# Reading an antibody interface with an HPr family protein

The surface this antibody Fv covers is a largely hydrophobic patch of helices, bordered by a strand and polar loops, on an HPr family phosphocarrier protein from a Clostridiales bacterium. All structures and binding outcomes here are computed, not measured.

Target: MTTIKPHTRAHIRLSNQTEVISFIQDLCKQEDSFAIENSTGNHRVNAKSVIGVMYTMMDFPEELYLVNDTNDGFIPSFVDAYRIP

Starting design: VH: EVQLVESGGGLVQPGGSLRLSCAASGFTLRYDDVSWVRQAPGKGLEWVSVIWSGGSTYYADSVKGRFTISRHNSKNTLYLQMNSLRAEDTAVYYCAREYLGLDVWGQGTTVTVSS VL: DIVMTQSPSFLSASVGDRVTITCRASQGVNSYLLAWYQQKPGKAPKLLIYAASYLYSGVPSRFSGSGSGTEFTLTISSLQPEDFATYYCQQALSGYPITFGQGTKLEIK

Backbone model:
């Protein structure tokens, strides 16, 4: 895992509609709050928001970084299926 | 239980101002994307404004420059400051959280702009 | 801007009927940003369907959604008395504003 900031970031790719919806459904089962950032961190939306995630995918292709805002350092294990270098 | 409760509606004259509140319980507004949506009497739904978790804000053209959405994190409360009110702003105002869709709505607060 | 047009605007049907409501977009939209809401008189809207076809938690299985591109449908397979309401489709593909259809008022006879 290549976490590089004080708050842990997971670089992910969501390749199709099924993955987008499944990813968000699984995040919605978590009590924690999550954000999606672009690579620089100047764009940031709620990761449980379909609109926000889609905006990030459209404006910042390949720059989806998942952050746990309420429990820094914890990324749920299901996220591993979406990770990229 | 996840809940949103709006307040601050009332009767106001054209040109007046009003501040609406949306108090959240069961979740933390600071981390969420939250919208205001309004509904004029007997009419459909109209999106008004959103604040993203990162703090960016967007407004419908009909309210741009007159309305300001904001968030007070320690009070877990969203605000809509409405200035230069017009008769066409008369509506029930809802706050709504965006997850898989607008999945949690408040019960609404009524704003009436009338002389 | 994307215009969402619902048909019909008003519908009267009997308990047990199959009801279909159509939402047409003025240009193609991504189905996973398409949602349906139910609103009963004096109440806030409730999310029924997200991503065009997924039932929101707690929504009865008689509700279903389908469609892609410019045409989407909400179907109630066997209408119940509690389904008296106004139904709205919603999209957000072009970003903000979020746009709703004008609504379909369903009366039960």
């Amino acid at each position: 895992m290549t976490t590089i900031k004080p708050h842990t970031r997971a670089h992910i790719r969501l390749s199709n509609q099924t993955e987008v919806i499944s990813f968000i459904q699984d995040l919605c089962k978590q009590e924690d709050s999550f954000a999606i950032e672009n690579s620089t961190g100047n764009h940031r939306v709620n990761a449980k928001s379909v609109i926000g995630v889609m905006y990030t995918m459209m404006d910042f292709p390949e720059e989806l970084y998942l952050v746990n805002d309420t429990n820094d350092g914890f990324i749920p294990s299901f996220v591993d299926a979406y990770r990229i270098p | 239980e996840v809940q949103l409760v709006e307040s601050g509606g009332g009767l106001v004259q054209p040109g007046g101002s009003l501040r609406l509140s949306c108090a959240a319980s069961g979740f933390t507004l600071r981390y969420d994307d939250v919208s205001w949506v309004r509904q004029a009497p007997g009419k459909g739904l109209e999106w008004v404004s959103v604040i993203w978790s990162g703090g960016s804000t967007y407004y419908a053209d009909s309210v741009k420059g007159r309305f300001t959405i904001s968030r007070h994190n320690s009070k877990n409360t969203l605000y809509l400051q409405m200035n230069s009110l017009r008769a066409e702003d008369t509506a029930v105002y809802y706050c709504a959280r965006e997850y898989l869709g607008l999945d949690v709505w408040g019960q609404g607060t009524t704003v009436t702009v009338s002389s | 801007d994307i215009v969402m047009t619902q048909s019909p605007s008003f519908l009267s049907a009997s308990v047990g009927d199959r009801v279909t409501i159509t939402c047409r977009a003025s240009q193609g939209v991504n189905s996973y940003l398409l949602a349906w809401y139910q609103q009963k008189p004096g109440k806030a809207p409730k999310l029924l369907i997200y991503a065009a076809s997924y039932l929101y938690s707690g929504v009865p299985s008689r509700f279903s959604g389908s469609g892609s591109g410019t045409e989407f449908t909400l179907t109630i397979s066997s209408l119940q008395p509690e389904d008296f309401a106004t139904y709205y489709c919603q999209q957000a593909l072009s970003g903000y504003p979020i746009t709703f259809g004008q609504g379909t008022k369903l009366e039960i006879k």

Numbering runs sequentially along each chain. Binder residues carry VH or VL; all others belong to the target. Each design modifies the template, the best design so far.

## Design 1

Does VL Y54R/I98T give better predicted affinity than the template? No, far poorer. VL Y54 in CDR-L2 rested on I21, and VL I98 in CDR-L3 on I51. The variant cannot be placed confidently on the target. Polar replacements may suit these isoleucines badly, though neither change is tested alone.

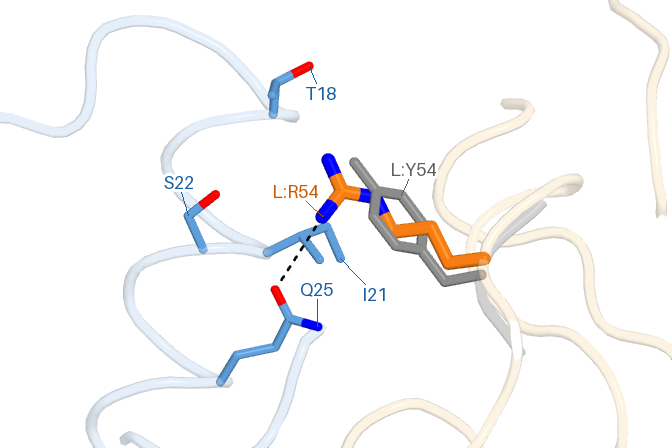
VL Y54R near target T18, I21, S22 and Q25, with the old side chain gray, the new one orange and target residues blue. Here and below, any dashes link polar atoms that lie close in one sampled model; only those that persist from model to model count as bonds in the text.

## Design 2

Does VH G54M/VL Y96A impair predicted binding? Yes, it does. In CDR-H2, VH M54 lies against H43 and R44 but lacks glycine's backbone hydrogen bond to R44. In CDR-L3, VL A96 gives up tyrosine's contact with I51. Either loss could matter.

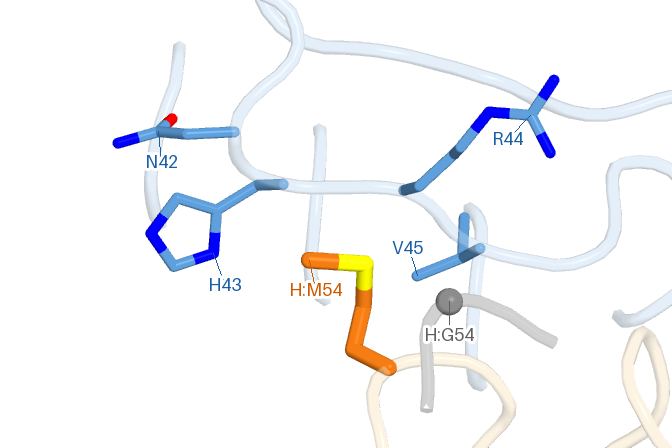
VH G54M near target H43, R44 and V45.

## Design 3

Weaker or stronger in the model: the binder with VL L33G? Neither, so the template stays. The CDR-L1 leucine covered V50, I51 and M54, whereas glycine only grazes I51. New contacts may compensate, including VH W52 against I51 and backbone hydrogen bonds involving N46 and Q17.

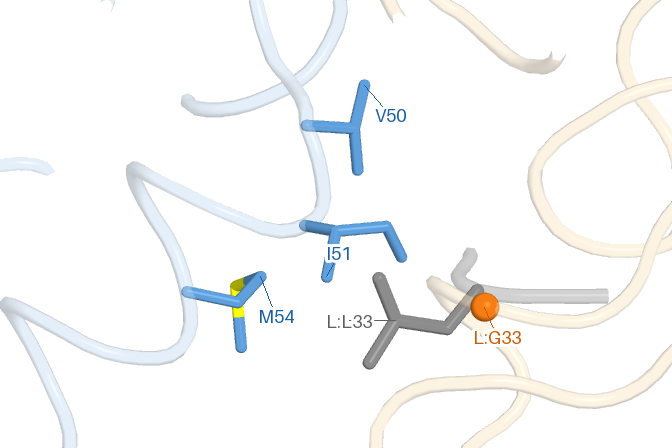
VL L33G near target V50, I51 and M54.

## Design 4

VL N30T/Y32R makes a better binder: does the prediction agree? No, it binds worse in the model. In CDR-L1, VL T30 loses a faint contact with M54. VL R32 still reaches Q17 and M54, adding a backbone hydrogen bond to Q17, but leaves I21. An aromatic ring may fit this greasy patch better than a charge.

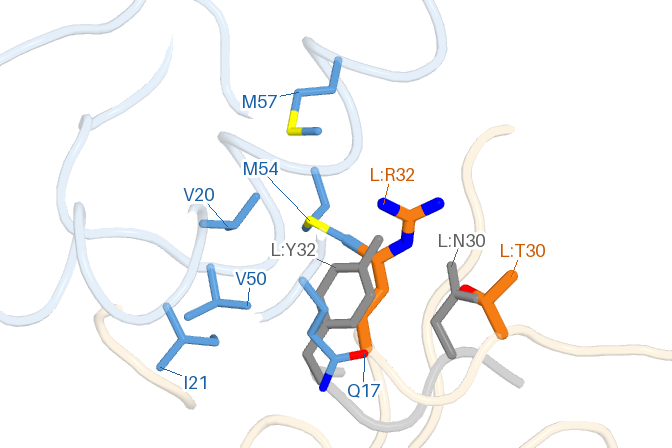
VL N30T/Y32R near target Q17, V20, I21 and M54.

## Design 5

What would you expect from VH E98T? Weaker binding is predicted. Both glutamate and threonine touch I51 from CDR-H3, and neighboring residues even gain contacts, so the contacts do not explain the decline. Glutamate's length or charge may matter.

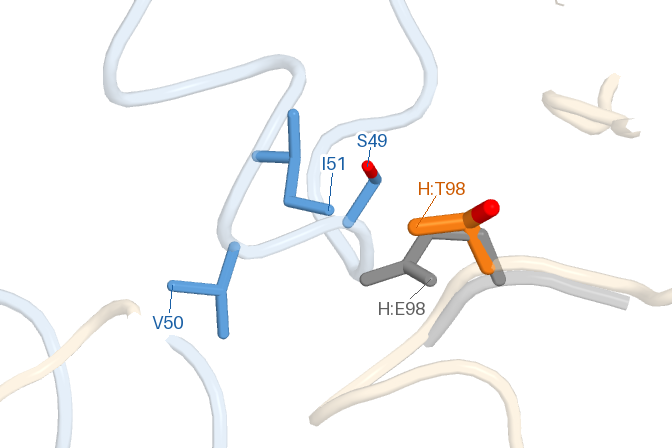
VH E98T near target S49, V50 and I51.

## Design 6

Any predicted binding penalty from VH E98S/VL L93F? Yes, there is one. VH S98 trades contact with I51 for hydrogen bonds to S49. VL F93 in CDR-L3 forms a backbone hydrogen bond to Y55, where leucine only brushed M58. As in design 5, losing the glutamate may outweigh the gains.

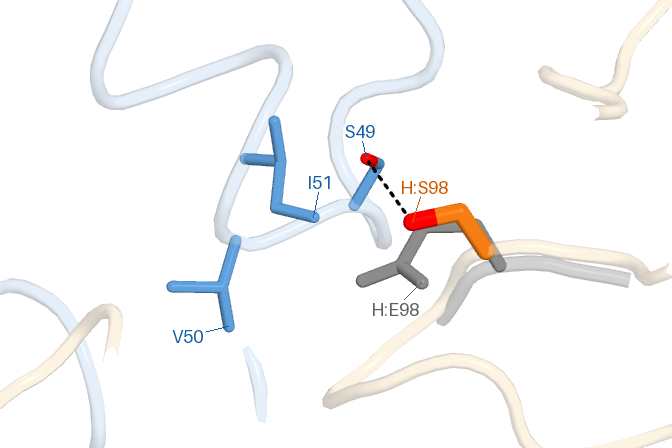
VH E98S near target S49, V50 and I51.

## Design 7

Does VH L100F/VL A92V improve on the template's modelled affinity? No, affinity is poorer. VH F100 in CDR-H3 keeps leucine's contacts with I24, C28 and V50 and adds Q25. VL V92 in CDR-L3 still meets I51, but VL I98 no longer does. The extra bulk may crowd the interface.

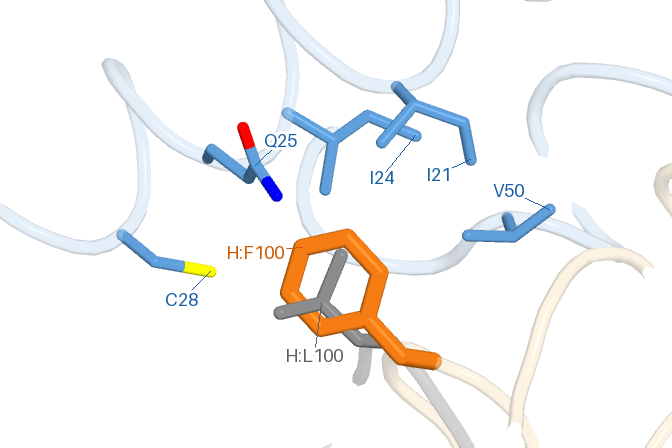
VH L100F near target I24, Q25, C28 and V50.

## Design 8

Does VH G54S impair predicted binding? No, it improves it, and this design becomes the template. Serine only skims R44, without glycine's backbone hydrogen bond, and VH L100 slips off C28. These contacts do not explain the gain, but they suggest that losing the same bond was not the main problem in design 2.

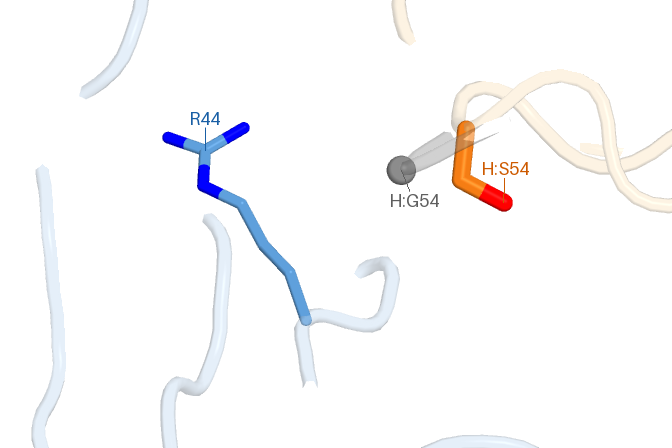
VH G54S near target R44.

## Design 9

Weaker or stronger in the model: the binder with VL Y32F/S94R? Stronger, and both changes are kept. In the template, VL Y32 touched Q17, V20 and I21; phenylalanine touches Q17, I21, V50 and M54. Dropping the hydroxyl may let the ring settle among hydrophobic side chains. VL R94 in CDR-L3 retains serine's backbone hydrogen bond to Y55. Either change could contribute.

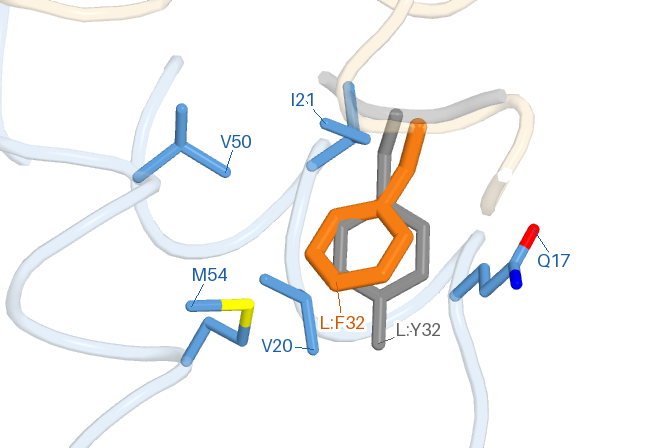
VL Y32F near target Q17, V20, I21, V50 and M54.

## Design 10

VL L93Y makes a better binder: does the prediction agree? No, it is about equal, and the change is not kept. Leucine and tyrosine both make only glancing contact with M54, so this side chain probably contributes little.

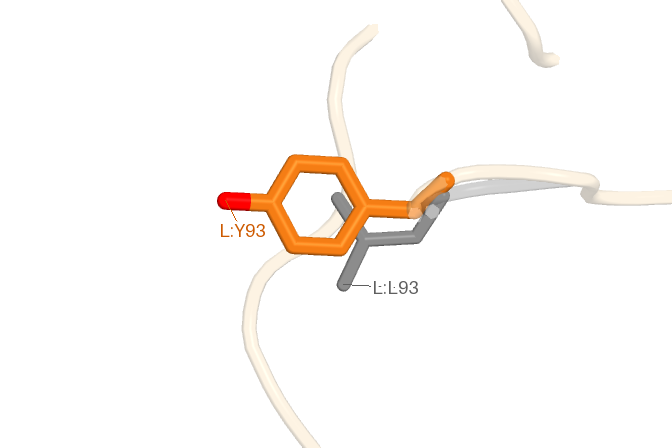
VL L93Y, with no target residue close enough to be drawn.

## Design 11

What would you expect from VH W52S/VL N30Y? Weaker binding is predicted. The CDR-H2 tryptophan spanned V45, G52 and Y55, while serine holds no lasting contact. VL Y30 merely swaps a faint contact with Q17 for one with M58. Losing the broad ring is the likelier cause.

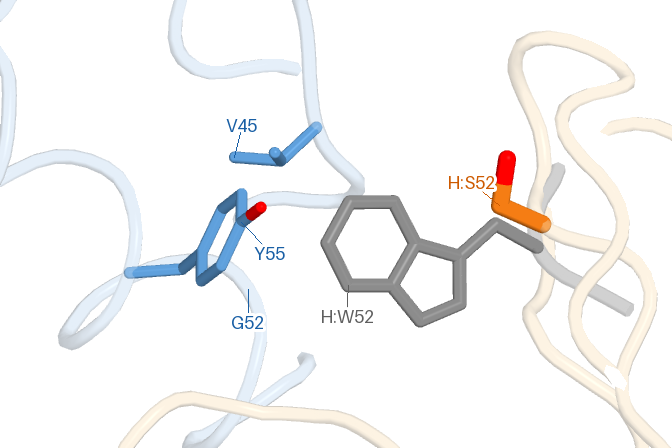
VH W52S near target V45, G52 and Y55.

## Design 12

Any predicted binding penalty from VH Y31A/L100T? Yes, a large one. VH A31 in CDR-H1 keeps a backbone hydrogen bond to N46 but loses tyrosine's contacts with S33, D69 and T70. VH T100 retains V50 but no longer reaches I24 or Q25. Shrinking both side chains probably leaves two patches poorly covered.

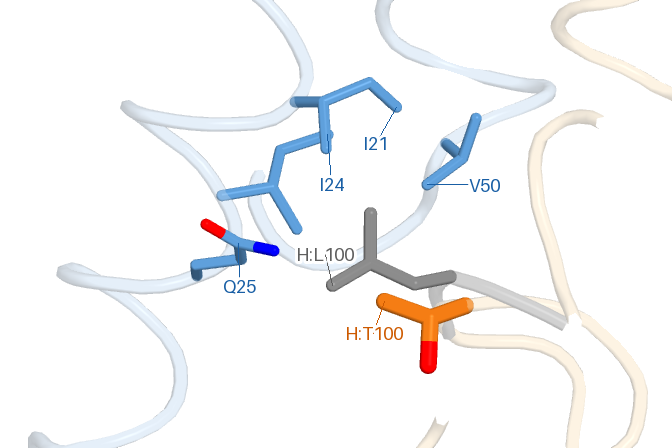
VH L100T near target I21, I24, Q25 and V50.

## Design 13

Does VH D32N give better predicted affinity than the template? No, poorer. Both side chains hydrogen-bond to N46 from CDR-H1, although VL R94 loses its backbone bond to Y55 in the variant. Aspartate's negative charge may strengthen the N46 bond or complement nearby K48.

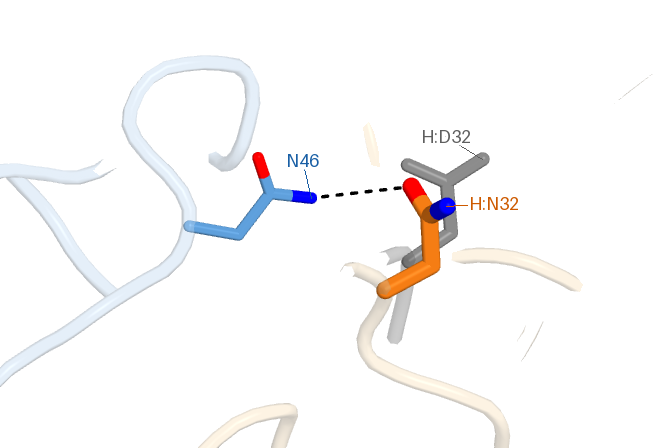
VH D32N near target N46.

## Design 14

Does VH L29I/Y99R impair predicted binding? No, it improves it, and both changes enter the template. Neither leucine nor isoleucine at VH 29 in CDR-H1 steadily touches the target. VH R99 in CDR-H3 keeps tyrosine's contact with K48 and its backbone hydrogen bond to V50, but loses C28 and brings a positive charge near that of K48. The contacts leave this gain unexplained.

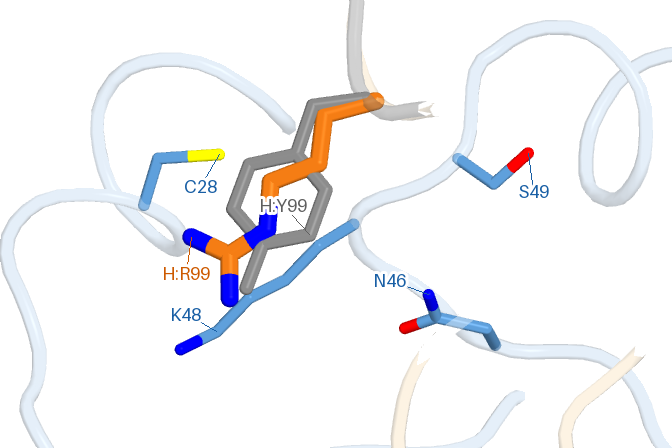
VH Y99R near target C28, N46, K48 and S49.

## Design 15

Weaker or stronger in the model: the binder with VH D32R/VL I98V? Much weaker. VH D32 hydrogen-bonded to N46 and VL I98 rested on I51; the variant has no reliable placement on the target. Charge reversal is a plausible cause given design 13, but VL I98 was also replaced when design 1 lost its placement.

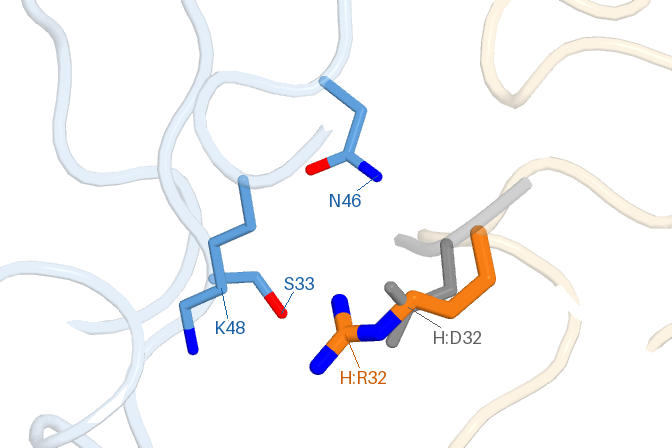
VH D32R near target S33, N46 and K48.

## Design 16

VH L100R/VL Y96D makes a better binder: does the prediction agree? No, it binds worse in the model. VH R100 touches I24, C28 and V50, where leucine touched I24 and Q25. VL D96 loses tyrosine's contacts with I51 and Y55, including a backbone hydrogen bond, and VH W52 shifts from V45, G52 and Y55 to I51. Both new charges probably suit these hydrophobic surroundings poorly.

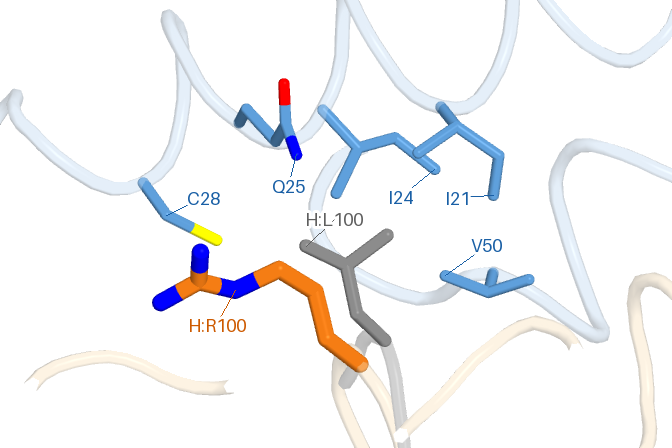
VH L100R near target I24, Q25, C28 and V50.

## What the predictions favor

The best design is design 14, carrying VH L29I/G54S/Y99R and VL Y32F/S94R. Its interface is confidently modelled, and it is predicted to bind far better than the starting design.

Final design: VH: EVQLVESGGGLVQPGGSLRLSCAASGFTIRYDDVSWVRQAPGKGLEWVSVIWSSGSTYYADSVKGRFTISRHNSKNTLYLQMNSLRAEDTAVYYCARERLGLDVWGQGTTVTVSS VL: DIVMTQSPSFLSASVGDRVTITCRASQGVNSFLLAWYQQKPGKAPKLLIYAASYLYSGVPSRFSGSGSGTEFTLTISSLQPEDFATYYCQQALRGYPITFGQGTKLEIK

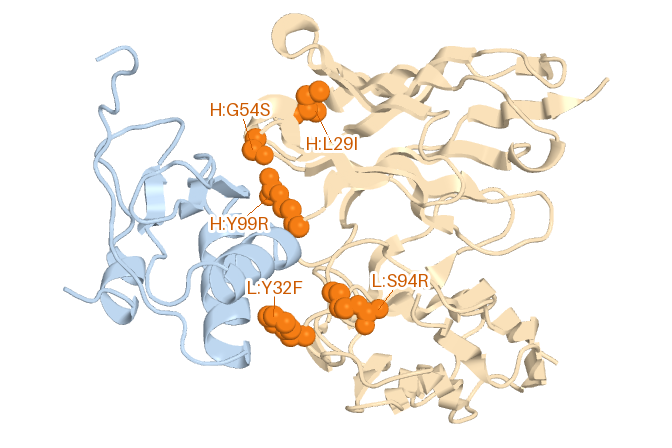
The final complex, with the target pale blue, the binder pale orange and side chains that differ from the start as orange spheres.

On the helices, the predictions favor hydrophobic cover: VL F32 across I21, V50 and M54, VL Y54 on I21, VH L100 on I24, VL Y96 and VL I98 around I51, and VH W52 against Y55. Much of this evidence comes from paired changes, so individual contributions remain uncertain.

Toward the loops and strand, they favor VH Y31 over S33, D69 and T70, aspartate at VH 32 for N46, and a small serine at VH 54. Glutamate is preferred at VH 98, beside I51. Arginine is accommodated at VH 99 and VL 94, where hydrogen bonds run through the backbone, while VL 33 tolerates glycine and VL 93 tyrosine.

The predictions argue against removing either acidic side chain, shrinking the large contacting aromatics, adding bulk at VH 100 and VL 92 together, or putting new charges against the hydrophobic patch.